The target is the protein component of bacterial ribonuclease P, the enzyme that trims the 5′ ends of precursor tRNAs. The site spans an exposed face and edge of its β-sheet, along with neighbouring helices rich in arginine and lysine.

Target sequence: MGRYSFEKKWKVRKRQHYQAIYQEGRRLHSRNFVIVLRENSEGTVRFGITVGKKVGNAVKRNRIKRLLREYFRLNRDAFRGSTDIVVIARKDISSLNYRDVSSELNAVLKGR

The starting design is a 63-residue minibinder with three helices and a short strand: LEFVAKMSVEEFSAFMDDHDAFVEELYKNGVITPEEKEKLLKYMNIMLYYTAVVAGGDAEFDQ

Co-folded model of the target and the binder:
């Protein structure tokens, strides 16, 4: 039996790594998200989620984070290589459903 | 970077887009090198980090 939960190595774990990703990474843009990408040396894809305080109240921000966690959980095997991916919400998107989020991120991350 | 911390999410998003467009214009017109373009875009990344993480946003950091 493998691990019950997904391995934490797909999450960007340390604040220091977040800072390096922002400082060295390149940005991709979509209507609702900014994505920062940086090559890592870990042999795997790691992801991070950032939702700015001004995006909404705690309930809205938590929903946005859950949508993004679900996206990565369901799509982690589609990402190959050694890449750190941080997804940043550009605005209040708490009204979007999973399909909306998935479609937009796939277009940015899988379409190019 | 105190003025960036006071922006709304929408204001910062527009500011970032305007900055990137201006940098691209400078590059296309030969005013800056590819290396200078990269540096300017990475400067915006630092501002994004400040507004998204340092100024009280939610970020998922593992313990």
């Amino acid at each position: 039996m493998g691990r019950y939960s997904f391995e934490k190595k797909w999450k960007v774990r340390k604040r220091q790594h977040y800072q390096a990703i922002y400082q060295e990474g390149r940005r991709l843009h979509s209507r609702n998200f900014v994505i920062v990408l940086r090559e890592n040396s870990e042999g795997t894809v790691r992801f991070g989620i950032t939702v700015g305080k001004k995006v909404g109240n705690a309930v809205k921000r938590n929903r946005i984070k859950r949508l993004l966690r679900e996206y990565f959980r369901l799509n982690r095997d589609a990402f190959r290589g050694s890449t750190d991916i941080v997804v940043i919400a550009r605005k209040d998107i708490s009204s979007l459903n999973y399909r909306d989020v998935s479609s937009e991120l796939n277009a940015v991350l899988k379409g190019r | 970077l105190e003025f960036v911390a006071k922006m709304s999410v929408e204001e910062f998003s527009a500011f970032m887009d305007d900055h990137d467009a201006f940098v691209e214009e400078l590059y296309k017109n030969g005013v800056i090198t590819p290396e200078e373009k990269e540096k300017l875009l990475k400067y915006m990344n630092i501002m994004l980090y400040y507004t998204a993480v340092v100024a009280g946003g939610d970020a998922e950091f593992d313990q």

All structures and effects here are computed, and none is measured by experiment. Each candidate is built on the best design so far, the incumbent, and compared with it. Substitutions are always in the binder, and target residues are labelled as such.

## Candidate 1

What do K42L in helix 3 and D62I in the tail do?

Result: Predicted binding is about unchanged, and the starting design stays. L42 rests against target E24, as the lysine does. Where D62 has no steady partner, I62 pairs its backbone with target F47 and touches target I49, R69 and F72. Binder L41 loses its backbone hydrogen bond to target R27, which may offset the gain.

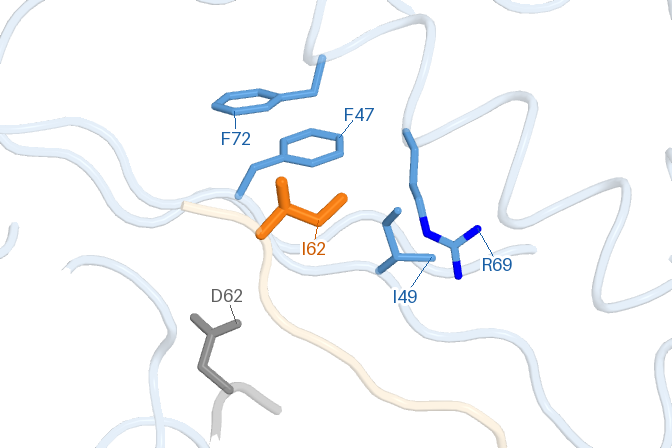
D62I beside target F47, I49, R69 and F72, with the old side chain gray, the new one orange and target residues blue, as in all close-ups. In every panel, a dashed line is a polar contact in that particular model; some don't hold up in repeat predictions, and the text doesn't count them.

## Candidate 2

How does the binder fare with the acidic substitutions M7D, S13E and D62E?

Result: It is predicted to bind worse. In the incumbent, M7's backbone bonds to target K54 and S13 hydrogen-bonds to target R90. The candidate has no reliable placement, so the cause is unclear, but extra negative charge is evidently not enough on this basic surface.

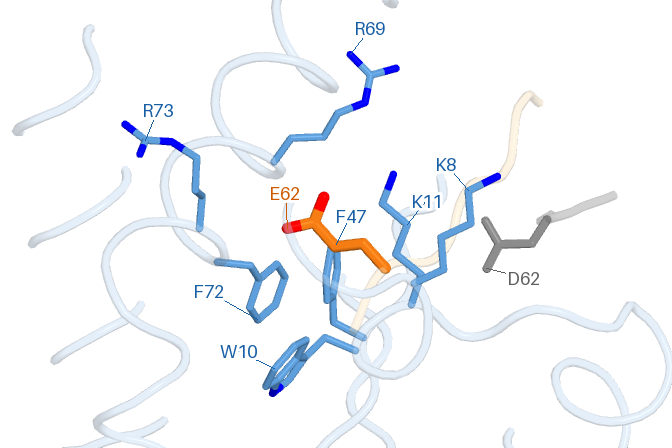
D62E, overlaid on the earlier pose, near target F47, R69, F72 and R73.

## Candidate 3

What happens when helix 2 takes D17W and D20Y?

Result: The predicted effect is negative, and no dependable complex emerges. D17 and D20 form salt bridges with target R90 and R27, respectively. Neutral aromatic rings cannot reproduce that charge pairing, a plausible reason for the loss.

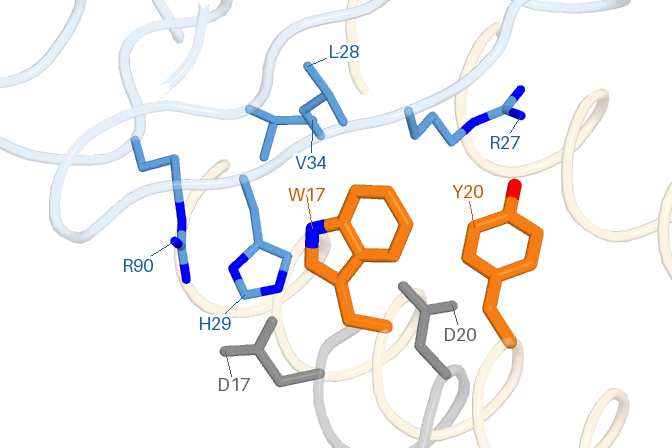
D17W and D20Y with target R27, H29 and R90.

## Candidate 4

What follows from K42E and L48P, both in helix 3?

Result: The candidate is predicted to bind far worse, and its position is uncertain. Proline probably distorts the helix while removing the leucine that lies against target Y22 and I88. E42 may also repel target E24.

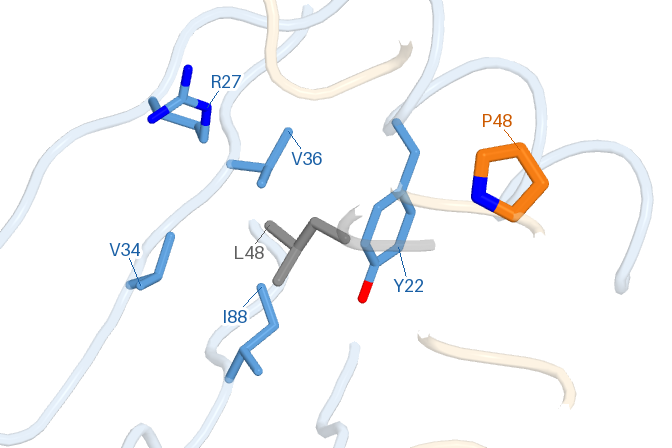
L48P, overlaid on the earlier pose, near target Y22 and I88.

## Candidate 5

Do L41D and Y49F in helix 3, with D62N in the tail, make a difference?

Result: The predicted effect is neutral, so none is kept. D41 adds a salt bridge to target R27, while binder M16 loses touch with that arginine. F49 retains the tyrosine's contacts with target Q19 and Y22 and adds target Y18. N62 pairs its backbone with target F47. More contacts do not necessarily improve the prediction.

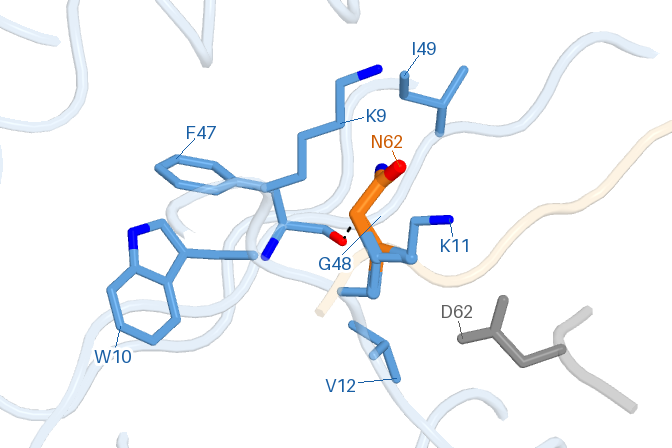
D62N beside target F47, G48 and I49.

## Candidate 6

What about K6Y in helix 1 and G57Q just before the strand?

Result: This pair is predicted to bind worse, without a trustworthy pose. K6 bonds to target K54 through its backbone, which tyrosine could also do. G57 skims target V51, G52 and K53, and this turn may need glycine's small size or flexibility.

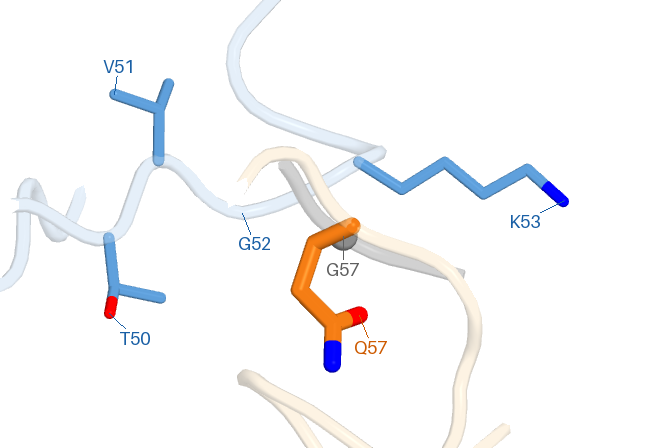
G57Q near target V51, G52 and K53.

## Candidate 7

How do V9A in helix 2 and Y49F and A52T in helix 3 play out?

Result: The predicted effect is positive, and all three enter the incumbent. A9 keeps valine's contacts with target K54 and V55 but gives up target R90. F49 again reaches target Y18. Where A52 only grazes the surface, T52 hydrogen-bonds to target Y22 and leans on target I88. Threonine's hydroxyl and methyl seem suited to this mixed polar and greasy patch, though its contribution is not isolated.

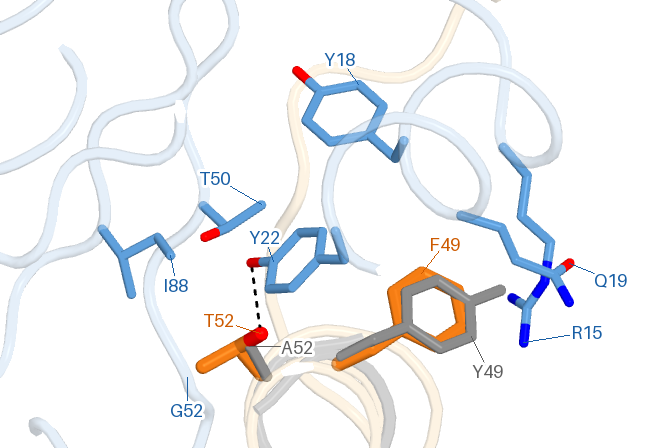
Y49F and A52T among target Y18, Q19, Y22 and I88.

## Candidate 8

What comes of S8E and A9E at the start of helix 2, plus A59I in the strand?

Result: Predicted binding is worse. E8 finds no lasting partner, and I59 touches target Y18 just as alanine does. E9 gains a salt bridge to target R90 but leaves target K54 and V55. Binder S13, M16 and D17 each lose a contact too, suggesting that the new bridge costs helix 2 some of its fit.

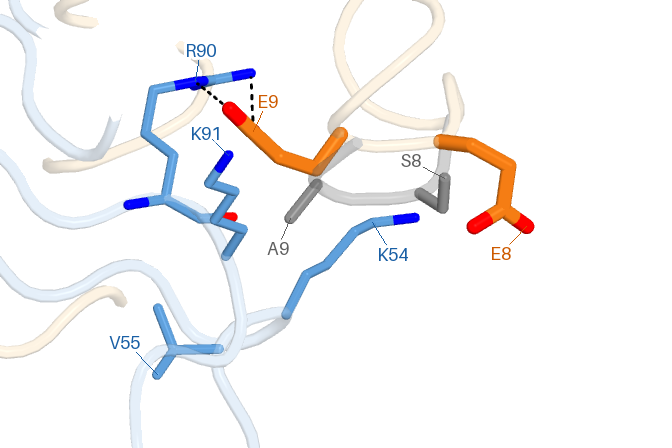
A9E and S8E near target K54, V55, R90 and K91.

## Candidate 9

Where do E10R in helix 2, G56S in the loop and A59Y in the strand lead?

Result: The predicted effect is strongly negative, with no settled binding mode. E10 lies near target K91, where arginine would meet a like charge. Serine could restrict the loop beside target K53, and tyrosine could crowd target Y18. These possibilities cannot be separated.

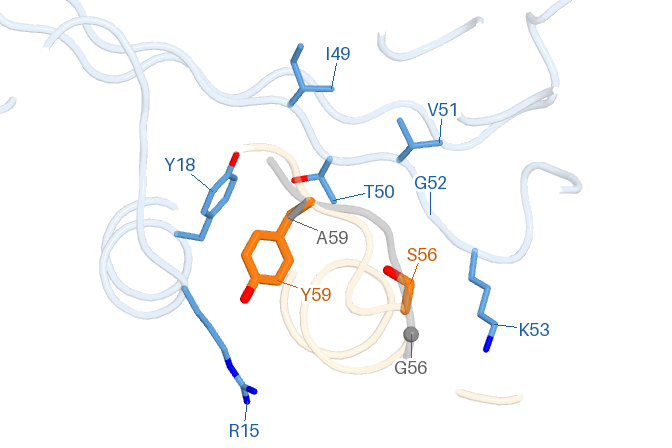
A59Y and G56S near target Y18, T50 and K53.

## Candidate 10

What is the effect of M16Y and D20E in helix 2, with L41E in helix 3?

Result: The binder is predicted to bind much worse and cannot be placed reliably. Flexible M16 fits against target H29 and V34, where a rigid ring may not. E20 preserves the charge that pairs with target R27, but changes its reach. L41 makes little contact to begin with.

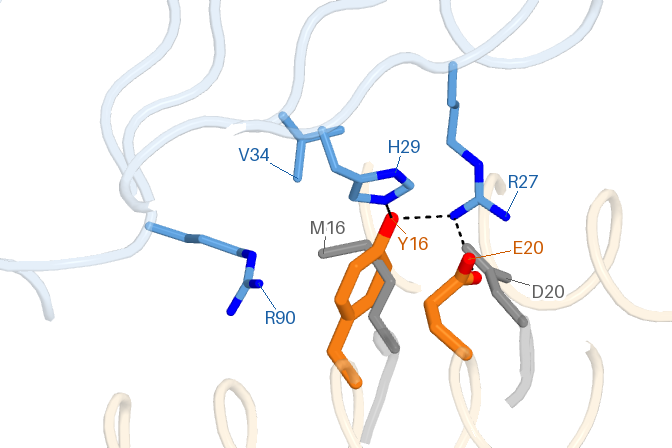
M16Y and D20E with target R27, H29 and V34.

## Candidate 11

How does M16W in helix 2 combine with F61Q in the strand?

Result: The predicted effect is large and negative, and the pose is unresolved. Position 16 again receives a bulky ring. Glutamine also removes the phenyl group lying against target K14, R15 and Y18, probably sacrificing useful nonpolar contact.

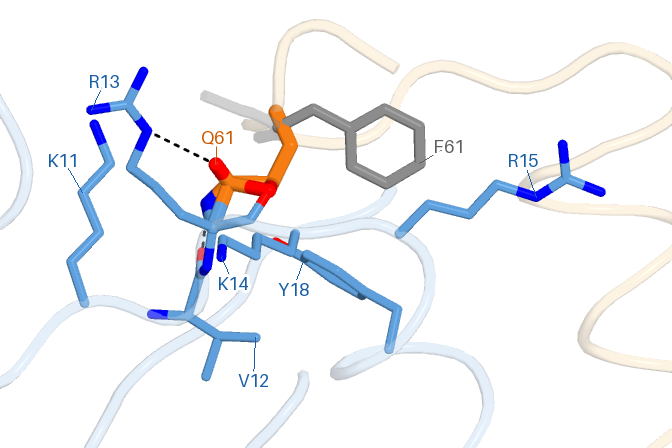
F61Q near target K14, R15 and Y18.

## Candidate 12

What do E10W, N45H and A59W bring to helix 2, helix 3 and the strand?

Result: Predicted binding is far worse, with no convincing complex. N45 hydrogen-bonds to the backbone of target Y22 and G25, and also to target R27. Histidine is unlikely to match that amide geometry, although either tryptophan could contribute to the loss.

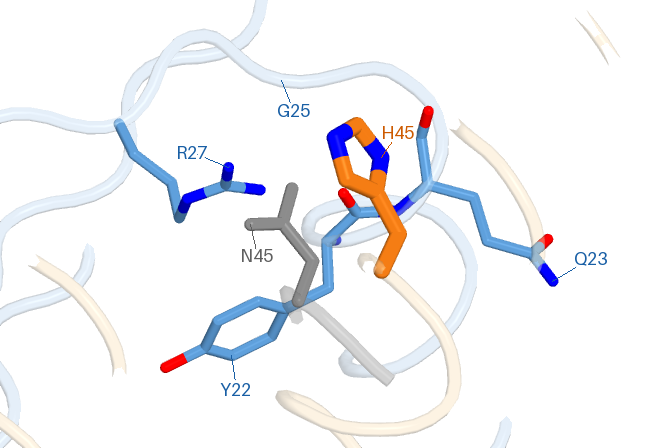
N45H among target Y22, G25 and R27.

## Candidate 13

What if D20N in helix 2 is paired with D58S in the strand?

Result: The predicted effect is sharply negative, leaving the placement in doubt. D20 pairs with target R27 and D58 with target R61. Both replacements are small and polar, so lost charge is a likelier explanation than crowding.

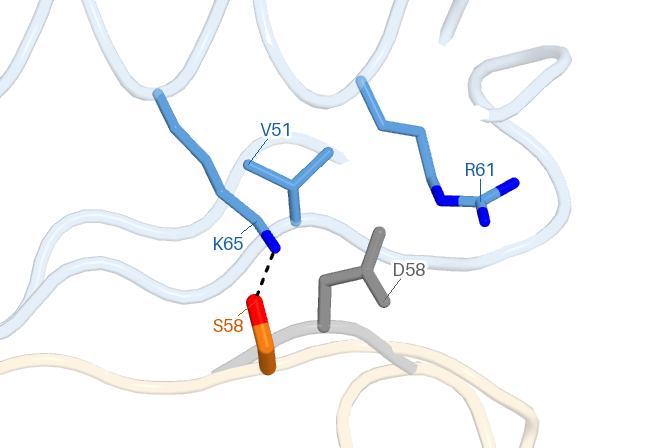
D58S near target V51, R61 and K65.

## Candidate 14

How do T51H and A55L, late in helix 3, affect the interface?

Result: The candidate is predicted to bind better and becomes the incumbent. T51 only brushes target G52, whereas H51 lies against target K54. L55, like alanine, makes little contact. Nearby, binder G56 gains a backbone hydrogen bond with target K53, and D58 a salt bridge with target K65. Although a few other contacts disappear, the pair may seat the loop and strand more favorably.

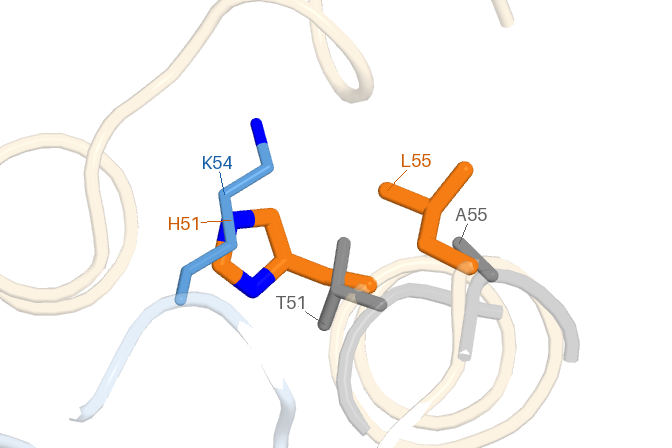
T51H and A55L beside target K54.

## Candidate 15

What happens with F49L in helix 3 and E60K and F61I in the strand?

Result: This combination is predicted to bind far worse. L49 no longer reaches target Y18, and I61 loses phenylalanine's contacts with target F47 and G48. K60 keeps its backbone bonds, but exchanges a salt bridge with target R69 for a close approach of like charges. Repulsion and reduced aromatic packing may both matter.

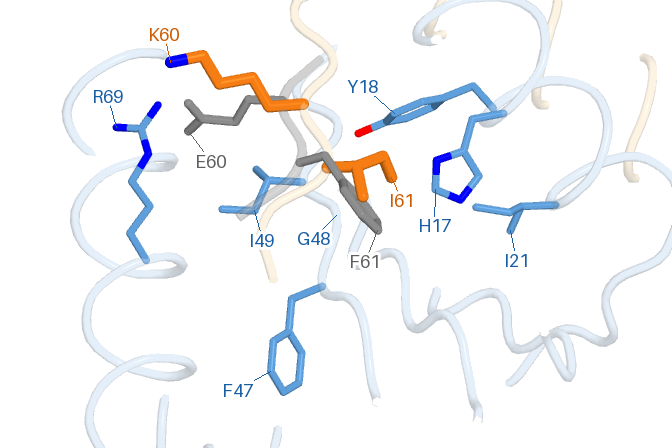
F61I and E60K near target Y18, F47, I49 and R69.

## Candidate 16

What do S13Y in helix 2, M44L in helix 3 and G56Y in the loop change?

Result: The predicted effect is strongly negative. Y13 touches target V34 and R90 but loses serine's hydrogen bonds to the latter, and binder M16 lifts off target H29 and V34. L44 scarcely reaches target R27, which methionine lies against. Y56 keeps the backbone bond to target K53 and adds contact with target K54, apparently too little to compensate.

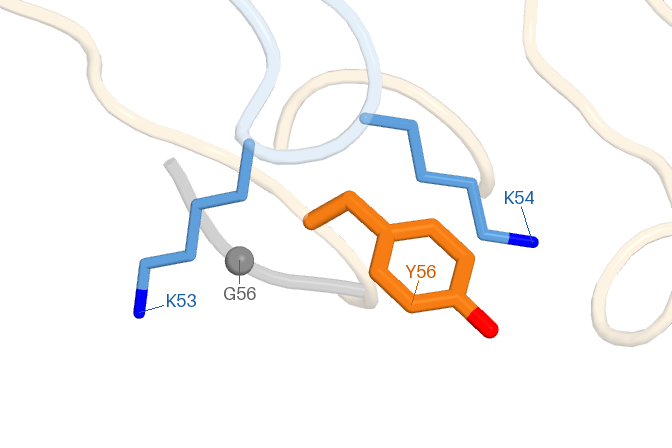
G56Y beside target K53 and K54.

## Candidate 17

How does the binder respond to A59H in the strand, with D62N and Q63M in the tail?

Result: It is predicted to bind better, and all three are carried forward. H59 stays against target Y18 but loses a backbone bond to target K14. N62 keeps the existing pairing with target F47 and adds contact with target R46. Where Q63 hardly meets the target, M63 settles against target F47, I49 and F72 and bonds through its backbone to target R76. Covering this hydrophobic patch plausibly helps, though the substitutions share the credit.

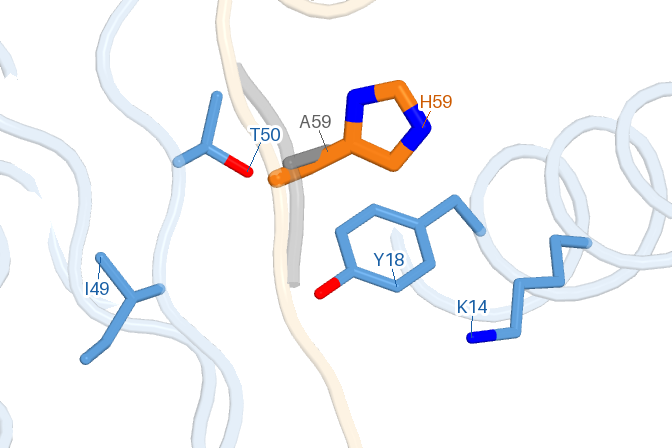
A59H near target K14, Y18, I49 and T50.

## Candidate 18

What results from A9D in helix 2, F49T in helix 3 and H59F in the strand?

Result: Predicted binding is much worse, and no pose stands out. Aspartate puts a charge beside target V55, while threonine removes the ring spanning target Y18, Q19 and Y22. Either could hurt, and the role of F59 remains unclear.

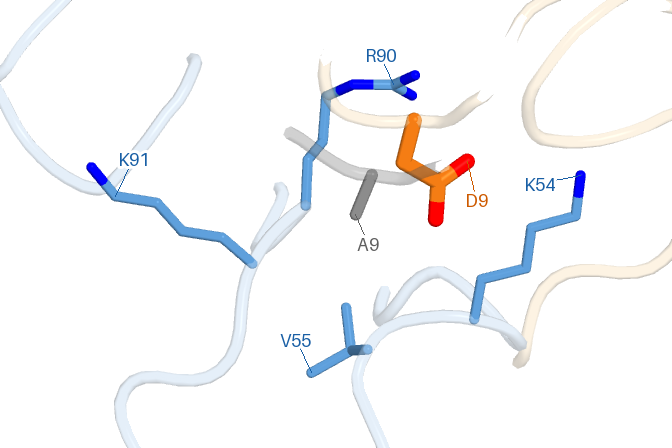
A9D near target K54, V55, R90 and K91.

## What the target wants

The best design is candidate 17, which carries V9A, Y49F, T51H, A52T, A55L, A59H, D62N and Q63M. It has a confidently modelled interface and is predicted to bind far better than the start.

Its sequence: LEFVAKMSAEEFSAFMDDHDAFVEELYKNGVITPEEKEKLLKYMNIMLFYHTVVLGGDHEFNM

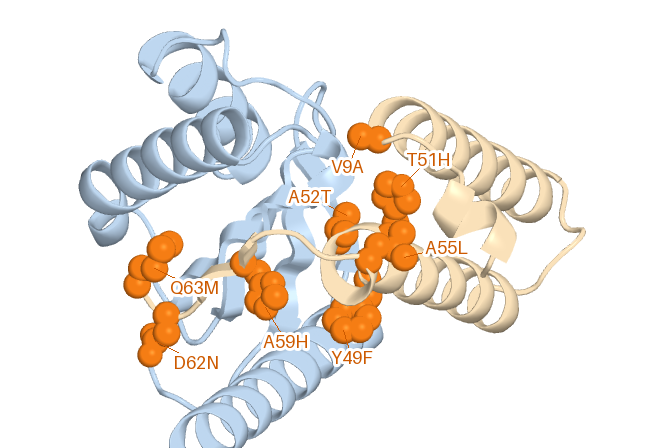
The final complex, with the target pale blue, the binder pale orange and side chains that differ from the start as orange spheres.

The predictions favor a binder that pairs its backbone with the target's sheet edge, from positions 58, 60 and 62 to target V51, I49 and F47. They favor precisely placed acids: D17 at target R90, D20 at target R27, and D58 and E60 among target R61, K65 and R69.

Nonpolar contact comes from binder M16 on target V34, L48 on target Y22 and I88, aromatic F49 and F61 around target Y18, and M63 near target F72. Compact polar side chains at 13, 45 and 52 supply hydrogen bonds, and H51 meets target K54.

Because the substitutions come in groups, the cautions are inferences. The predictions disfavor neutralizing or reversing the paired acids, adding acids at 9, putting proline in helix 3, placing large rings at 13 or 16, replacing glycine at 56 or 57, and removing the rings at 49 and 61.